Nanobody substitutions against a universal stress protein from Betaproteobacteria

A histidine on a β-strand, flanked by helices, marked the site on this betaproteobacterial universal stress protein where the nanobody was modelled. Every structure and every effect on binding described here was computed, and none was measured.

Target sequence: MPCVRTIKGGRMFKSILIPTDGSKLSDQAVRQGLQLAKSLGAKVVALHVTAPFHVLAASAAALTETREQSEKGAAEFSKRIFDVIAGMAREAGVACTCHSHSGEHVWQEIIMAAEKFGCDAICMASHGRRGIGAVLIGSETVKVLTHSKIPVLVVR

Starting nanobody: QVQLQESGGGLVQAGGSLRLSCAASGGTFSRYTMGWFRQAPGKEREFVAASNSIGGSTYYADSVRGRFTISRDNAKNTVYLEMNSLKPEDTAVYYCAADTYWIYTDDPFDGADFWGQGTQVTVSS

Backbone model:
Amino acid sequence: MPCVRTIKGGRMFKSILIPTDGSKLSDQAVRQGLQLAKSLGAKVVALHVTAPFHVLAASAAALTETREQSEKGAAEFSKRIFDVIAGMAREAGVACTCHSHSGEHVWQEIIMAAEKFGCDAICMASHGRRGIGAVLIGSETVKVLTHSKIPVLVVR
Amino acid sequence: QVQLQESGGGLVQAGGSLRLSCAASGGTFSRYTMGWFRQAPGKEREFVAASNSIGGSTYYADSVRGRFTISRDNAKNTVYLEMNSLKPEDTAVYYCAADTYWIYTDDPFDGADFWGQGTQVTVSS
């Protein structure tokens, strides 16, 4: 198309937040988000939101588990997720940093992390680990869409 | 509100040692990633060392690896930087920093939610 006008100053997004919970859907969102970042010359910030200890203790009969043991387990889980993501980013040639944060409300954590790390877009799955596999959008994704001040790409 | 106060800075001869302390008040110290940064005159502030909140992993800038050791005492809400084999290039204001995010092993500690006032370290030749 010889008529395409050159857009001066060009890059749309510089830093993309990609939340993950280790699910197949979030892995697909990570893969697609990394490809988008590569195409745009953007960096990626991966975020894993973990449940706080008091939430985990209320839902599990972990009679011998301390706060310290529970938080260490969450960090080990985050590390396993991030080892995979860091590998994907290296293969794609995309600069990527990975962070986890404990919070009760995943959608709030996503929005706060985007602000903290100066992300100008969010790329996330339509559902998390508790998704039903339908075409419906999960409740955390709906809340991010509702409350985000920056563009959100939802990956199916 | 988290407040951070550094101490232990001073003048030391090259090859000498110092131990910096950073006392934290407010908040839940054990849940923070604690770190040290430094700023020499006319230069940008640079990362020195960090101690992750969970798992106790430690990370160091290449320029200090093997000479500096970060440690923390959660019972005293204090983080330490033991600096050995000091060089004139280590002269800077050293800042304590705290962040609520857990940092993946290979990532830089790029910023922090809370900062101390700084303590001067001067290494004479």

Residues are numbered sequentially along each chain, with no antibody scheme. The binder's CDR3 lay along the target strand from T97 to H101, between one helix carrying E71, A75, K79 and F82 and another carrying A113, K116 and F117. Each round was compared with the best design so far, the incumbent.

Round 1. With Y101R in CDR3, predicted binding went down sharply. The binder's Y101 had packed against the target's H101, A113, K116 and F117, whereas the arginine variant had no reliable pose. A flexible cation was probably a poor replacement for a flat ring, especially beside the target's positive K116.

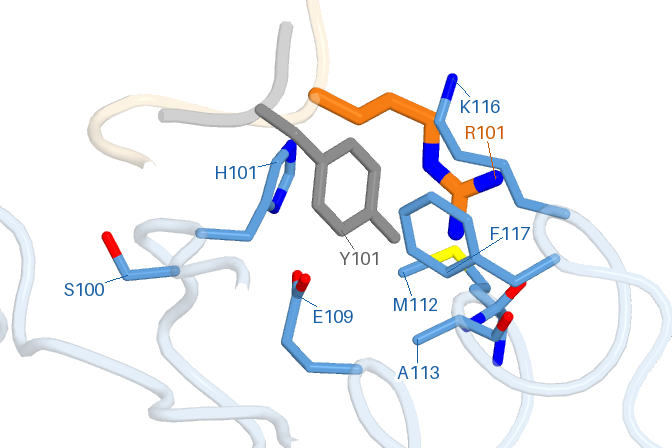
Y101R laid onto the earlier design's pose, with the old side chain in gray, the new one in orange and target residues, including H101, A113, K116 and F117, in blue. Only one of the repeated predictions is pictured each time, with dashes for its possible hydrogen bonds; some don't hold up in repeat predictions, and the text doesn't count them.

Round 2. I103Q in CDR3 gave essentially no change in predicted binding. The isoleucine had only grazed the target's C98 and H99, and the glutamine rested against H99. This lightly engaged position seemed to accept either a hydrophobic or a polar side chain. The incumbent kept its isoleucine.

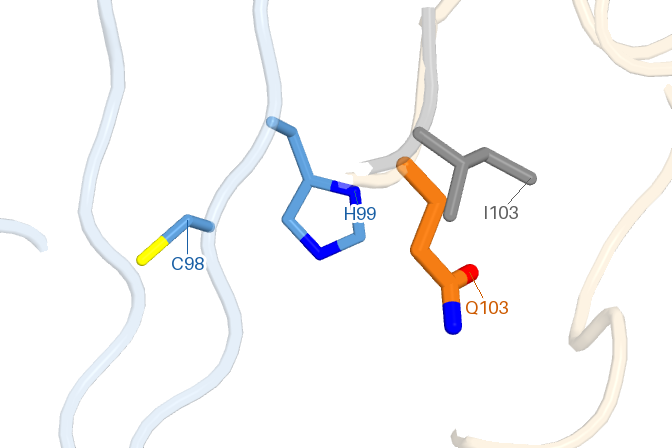
I103Q beside the target's C98 and H99.

Round 3. Y101N likely made the binder much looser than the incumbent. No dependable complex emerged. Asparagine carries no charge, so repulsion could not account for both losses at this position, and the missing ring against the target's H101 and F117 was a more plausible common cause.

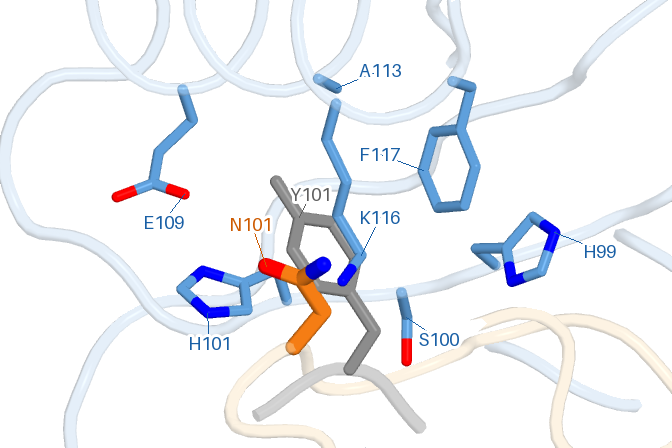
Y101N laid onto the earlier design's pose, near the target's H101, A113, K116 and F117.

Round 4. Y101S lowered the computed affinity by a wide margin. The binder again could not be placed with confidence. Serine retained a hydroxyl but little of tyrosine's reach or surface, which suggested that the target's pocket needed filling.

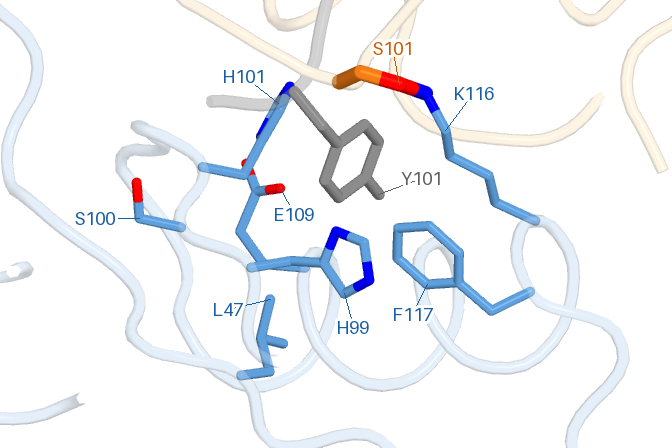
Y101S with the target's L47, H101, K116 and F117.

Round 5. Against the incumbent, Y104D in CDR3 was predicted to be far weaker. The binder's Y104 had packed on the target's K79, F82, D83, A86 and C98, with a hydrogen bond to D83 and a backbone pairing with C98. The variant had no settled pose. Aspartate would have removed the aromatic surface and brought a negative charge close to D83.

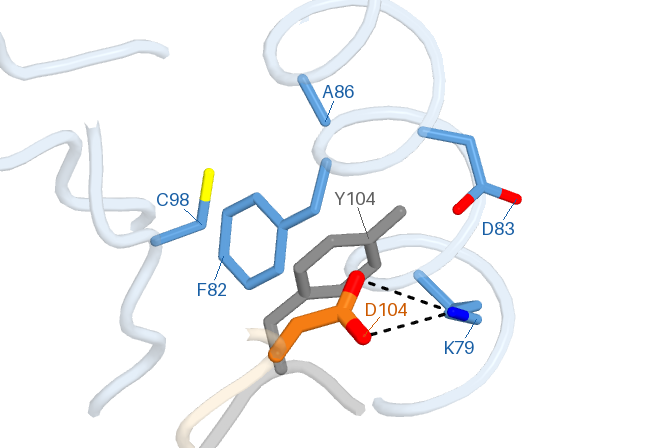
Y104D among the target's K79, F82, D83, A86 and C98.

Round 6. The model suggested that T33D in CDR1, together with D110P in CDR3, left affinity far lower than before. Neither original residue had touched the target consistently, and the variant gave no trustworthy pose, so contacts did not explain the loss. The loops may have been disturbed, but this round could not separate the two substitutions.

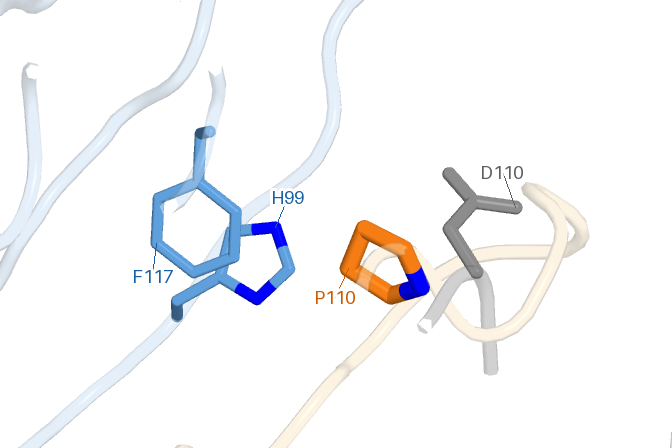
D110P near the target's H99 and F117.

Round 7. When Y101W and Y104L were made together, predicted binding fell steeply. The two tyrosines had sat on the target's F117 and F82 patches respectively, and without them no convincing complex formed. Tryptophan is bulkier than tyrosine and leucine is smaller and branched, so either could have spoiled the fit.

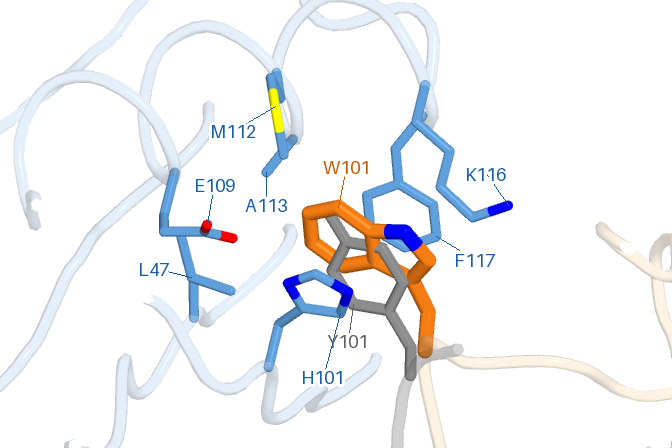
Y101W with the target's L47, H101, A113, K116 and F117.

Round 8. Y104L alone made for a much worse binder in the prediction. Its pose was again uncertain. Leucine offers neither a flat face for the target's F82 nor a hydroxyl for D83, so hydrophobicity alone was apparently insufficient. This substitution was enough to account for the previous round, leaving the effect of Y101W unknown.

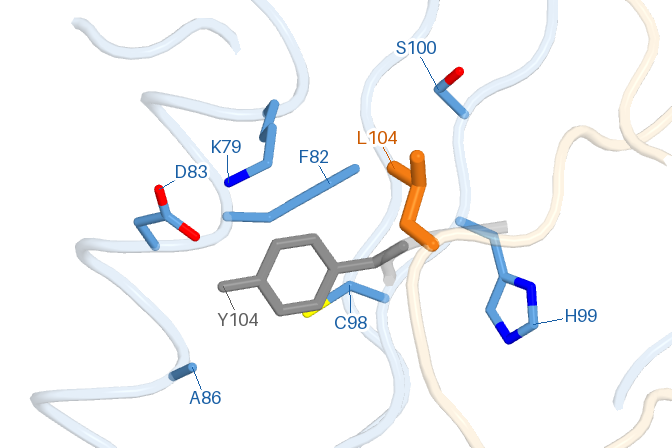
Y104L among the target's K79, F82, D83 and C98.

Round 9. R31P in CDR1 combined with Y104P likely made the binder far looser. The pair removed a like-charge approach between the binder's R31 and the target's R67, but yielded no credible pose. Proline at 104 lacks both the ring and the backbone NH used in strand pairing, making it the likelier cause, although neither substitution was tried alone.

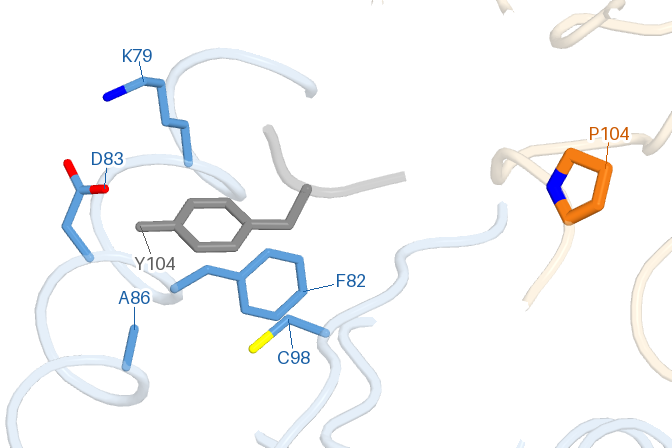
Y104P laid onto the earlier design's pose, near the target's K79, F82, D83 and C98.

Round 10. T100Q in CDR3 raised the predicted affinity. The threonine had hydrogen-bonded to the target's H101, and the longer glutamine kept that bond while also packing against the histidine. The binder's Y101 gained the target's L47 and H99, and Y104 gained S78, while W102 left K79 and F82 and I54 left A75. The benefit may have come partly from this reseating of the loop. The variant became the incumbent.

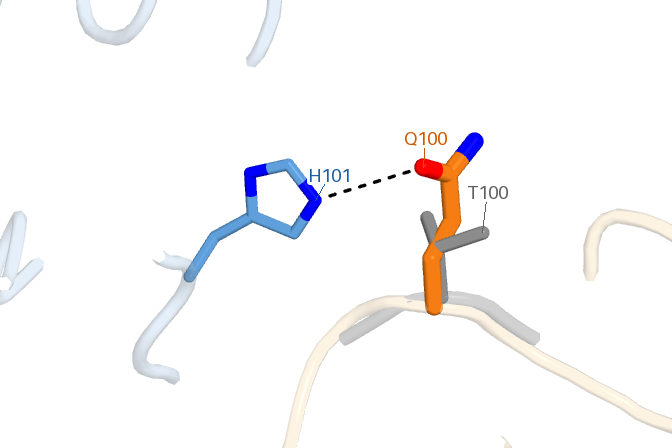
T100Q beside the target's H101.

Round 11. Compared with the new incumbent, T105P in CDR3 was modelled as much weaker. The threonine had packed on the target's T97 and C98, whereas proline only brushed K79. The neighbouring Y104 lost its packing on the target's S78 and H99 and a hydrogen bond to S100. The binder's W102 and I54 recovered their earlier contacts, evidently without making up the difference.

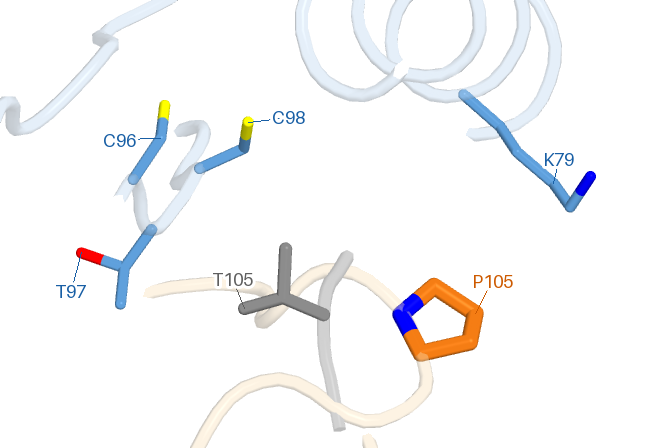
T105P with the target's K79, T97 and C98.

Round 12. The model suggested that T105S left affinity lower than before. Serine made no lasting contact with the target, and the binder's Y104 lost the same three interactions, though it bonded to the target's D83 again. Since serine keeps the hydroxyl, threonine's methyl group and strand-favoring branched shape probably mattered. T105 stayed.

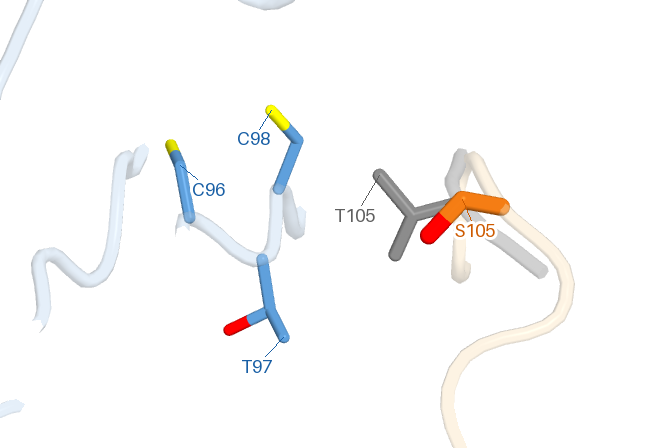
T105S beside the target's C96, T97 and C98.

Round 13. With G111N in CDR3, predicted binding went up. Glycine had offered only a backbone hydrogen bond to the target's K116. Asparagine kept it, added a bond to the backbone of K116 and packed on F117. A small amide seemed well suited to this helix, where polar backbone atoms lay beside an aromatic ring. G111N was carried forward.

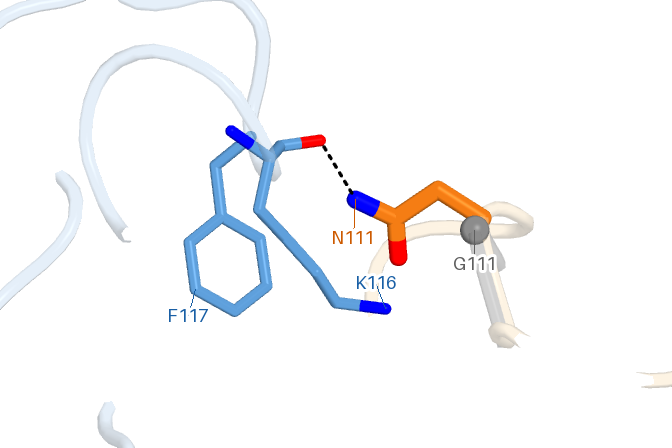
G111N beside the target's K116 and F117.

Round 14. T105D produced a worse binder by computation. Aspartate lost threonine's packing on the target's T97 and C98, and the binder's Y104 once more gave up S78, H99 and S100 while bonding to D83. Three different replacements had now shifted Y104 similarly, implying that T105 helped hold its neighbour in place.

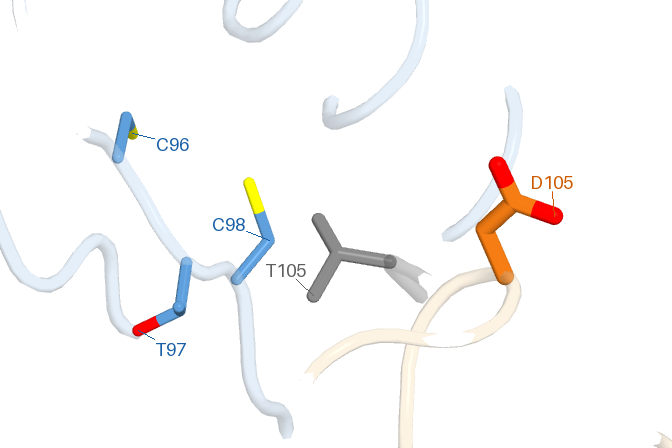
T105D beside the target's C96, T97 and C98.

Round 15. W102K in CDR3 likely made the binder tighter than the incumbent. Tryptophan had packed on the target's A75 and made backbone hydrogen bonds to H99 and S100. Lysine kept only the S100 pairing, while the binder's I54 gained packing on E71. These contacts did not readily explain the gain, though a positive charge near the target's acidic E71 may have helped. The lysine was adopted.

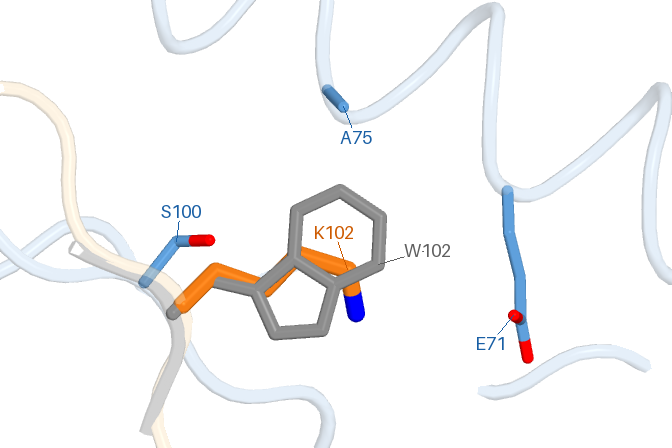
W102K with the target's E71, A75 and S100.

Round 16. Together, I54W in CDR2 and D110P in CDR3 increased the modelled affinity. Isoleucine had packed on the target's E71 and K72, and tryptophan lay against R67 and E71, whose long side chains can support a broad ring. Position 110 stayed clear of the target. The binder's K102 gained a salt bridge to E71 and a backbone bond to H99, T105 bonded to T97, and N111 lost its own backbone's bond to K116. Both substitutions were kept, and neither could be credited alone. Proline's acceptability here pointed to T33D as the problem in round 6, although the background differed.

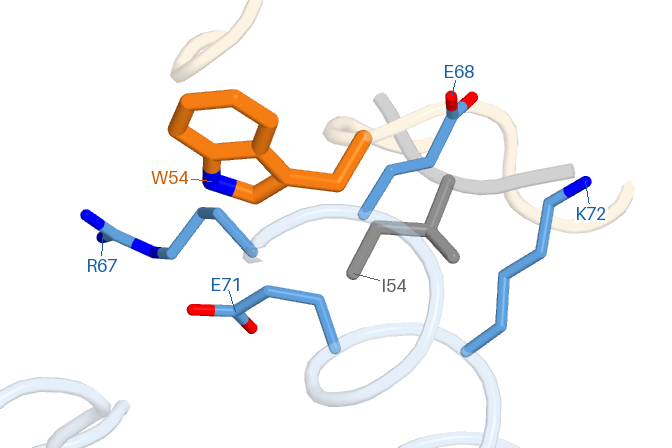
I54W with the target's R67, E68, E71 and K72.

Round 17. Set against the incumbent, W54F with Y101R was predicted to be far weaker. The binder's W54 had covered the target's R67 and E71, and Y101 had sat among L47, H99, H101, A113, K116 and F117. No reliable pose remained. Y101R had already caused a similar loss alone, so little could be learned about W54F.

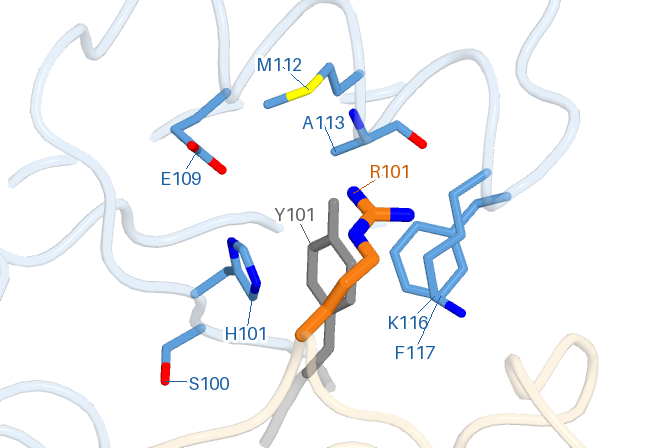
Y101R laid onto the earlier design's pose, near the target's H101, A113, K116 and F117.

Round 18. The model suggested that K102Y left affinity below its previous level. Tyrosine kept the packing on the target's A75 and the backbone pairing with S100, but lost the E71 salt bridge and the bond to H99. The binder's T105 also lost its bond to T97, and N111 exchanged one bond to K116 for another. Lysine had now outperformed two aromatic residues, consistent with a preference for positive charge here, and it was retained.

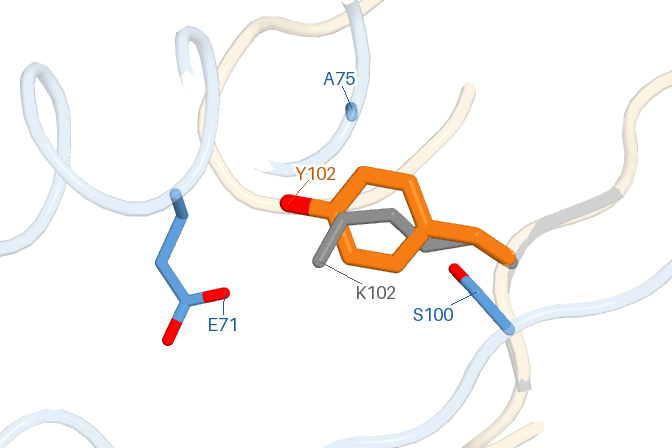
K102Y with the target's E71, A75 and S100.

The best design overall came from round 16 and carried I54W, T100Q, W102K, D110P and G111N. It was predicted to bind far better than the starting nanobody, with a confidently modelled interface.

Final nanobody: QVQLQESGGGLVQAGGSLRLSCAASGGTFSRYTMGWFRQAPGKEREFVAASNSWGGSTYYADSVRGRFTISRDNAKNTVYLEMNSLKPEDTAVYYCAADQYKIYTDDPFPNADFWGQGTQVTVSS

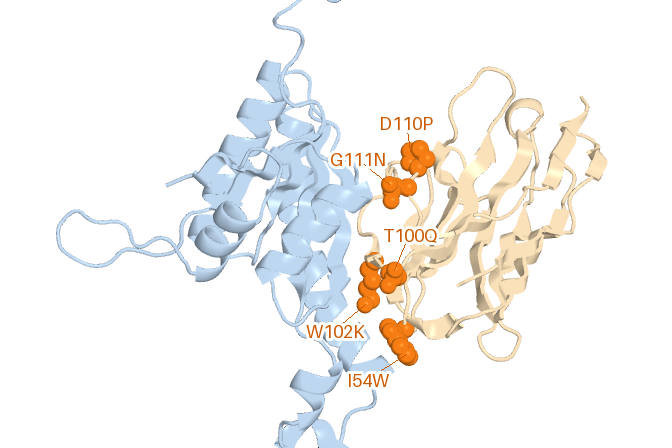
The whole final complex, with the target in pale blue, the binder in pale orange and the side chains that differ from the start as orange spheres.

The predictions favored a CDR3 that paired its backbone with the target's C98 and S100 and held two tyrosines: binder Y101 in the pocket formed by L47, H99, H101, A113, K116 and F117, and binder Y104 against S78, K79 and F82. They also favored threonine at binder position 105 on the target's T97 and C98, lysine at 102 facing E71, and asparagine at 111 beside K116 and F117. Glutamine was preferred at 100, although its contact with H101 did not persist in the final model, and tryptophan at 54 was supported only alongside proline at 110. The binder's D99 and D113 formed salt bridges to the target's K116, and its F109 packed on K43, V45, A95 and T97, but none of these three was varied.

The changes to avoid, on these predictions, were non-aromatic residues at binder positions 101 and 104, proline, serine or aspartate at 105, and a return to an aromatic ring at 102.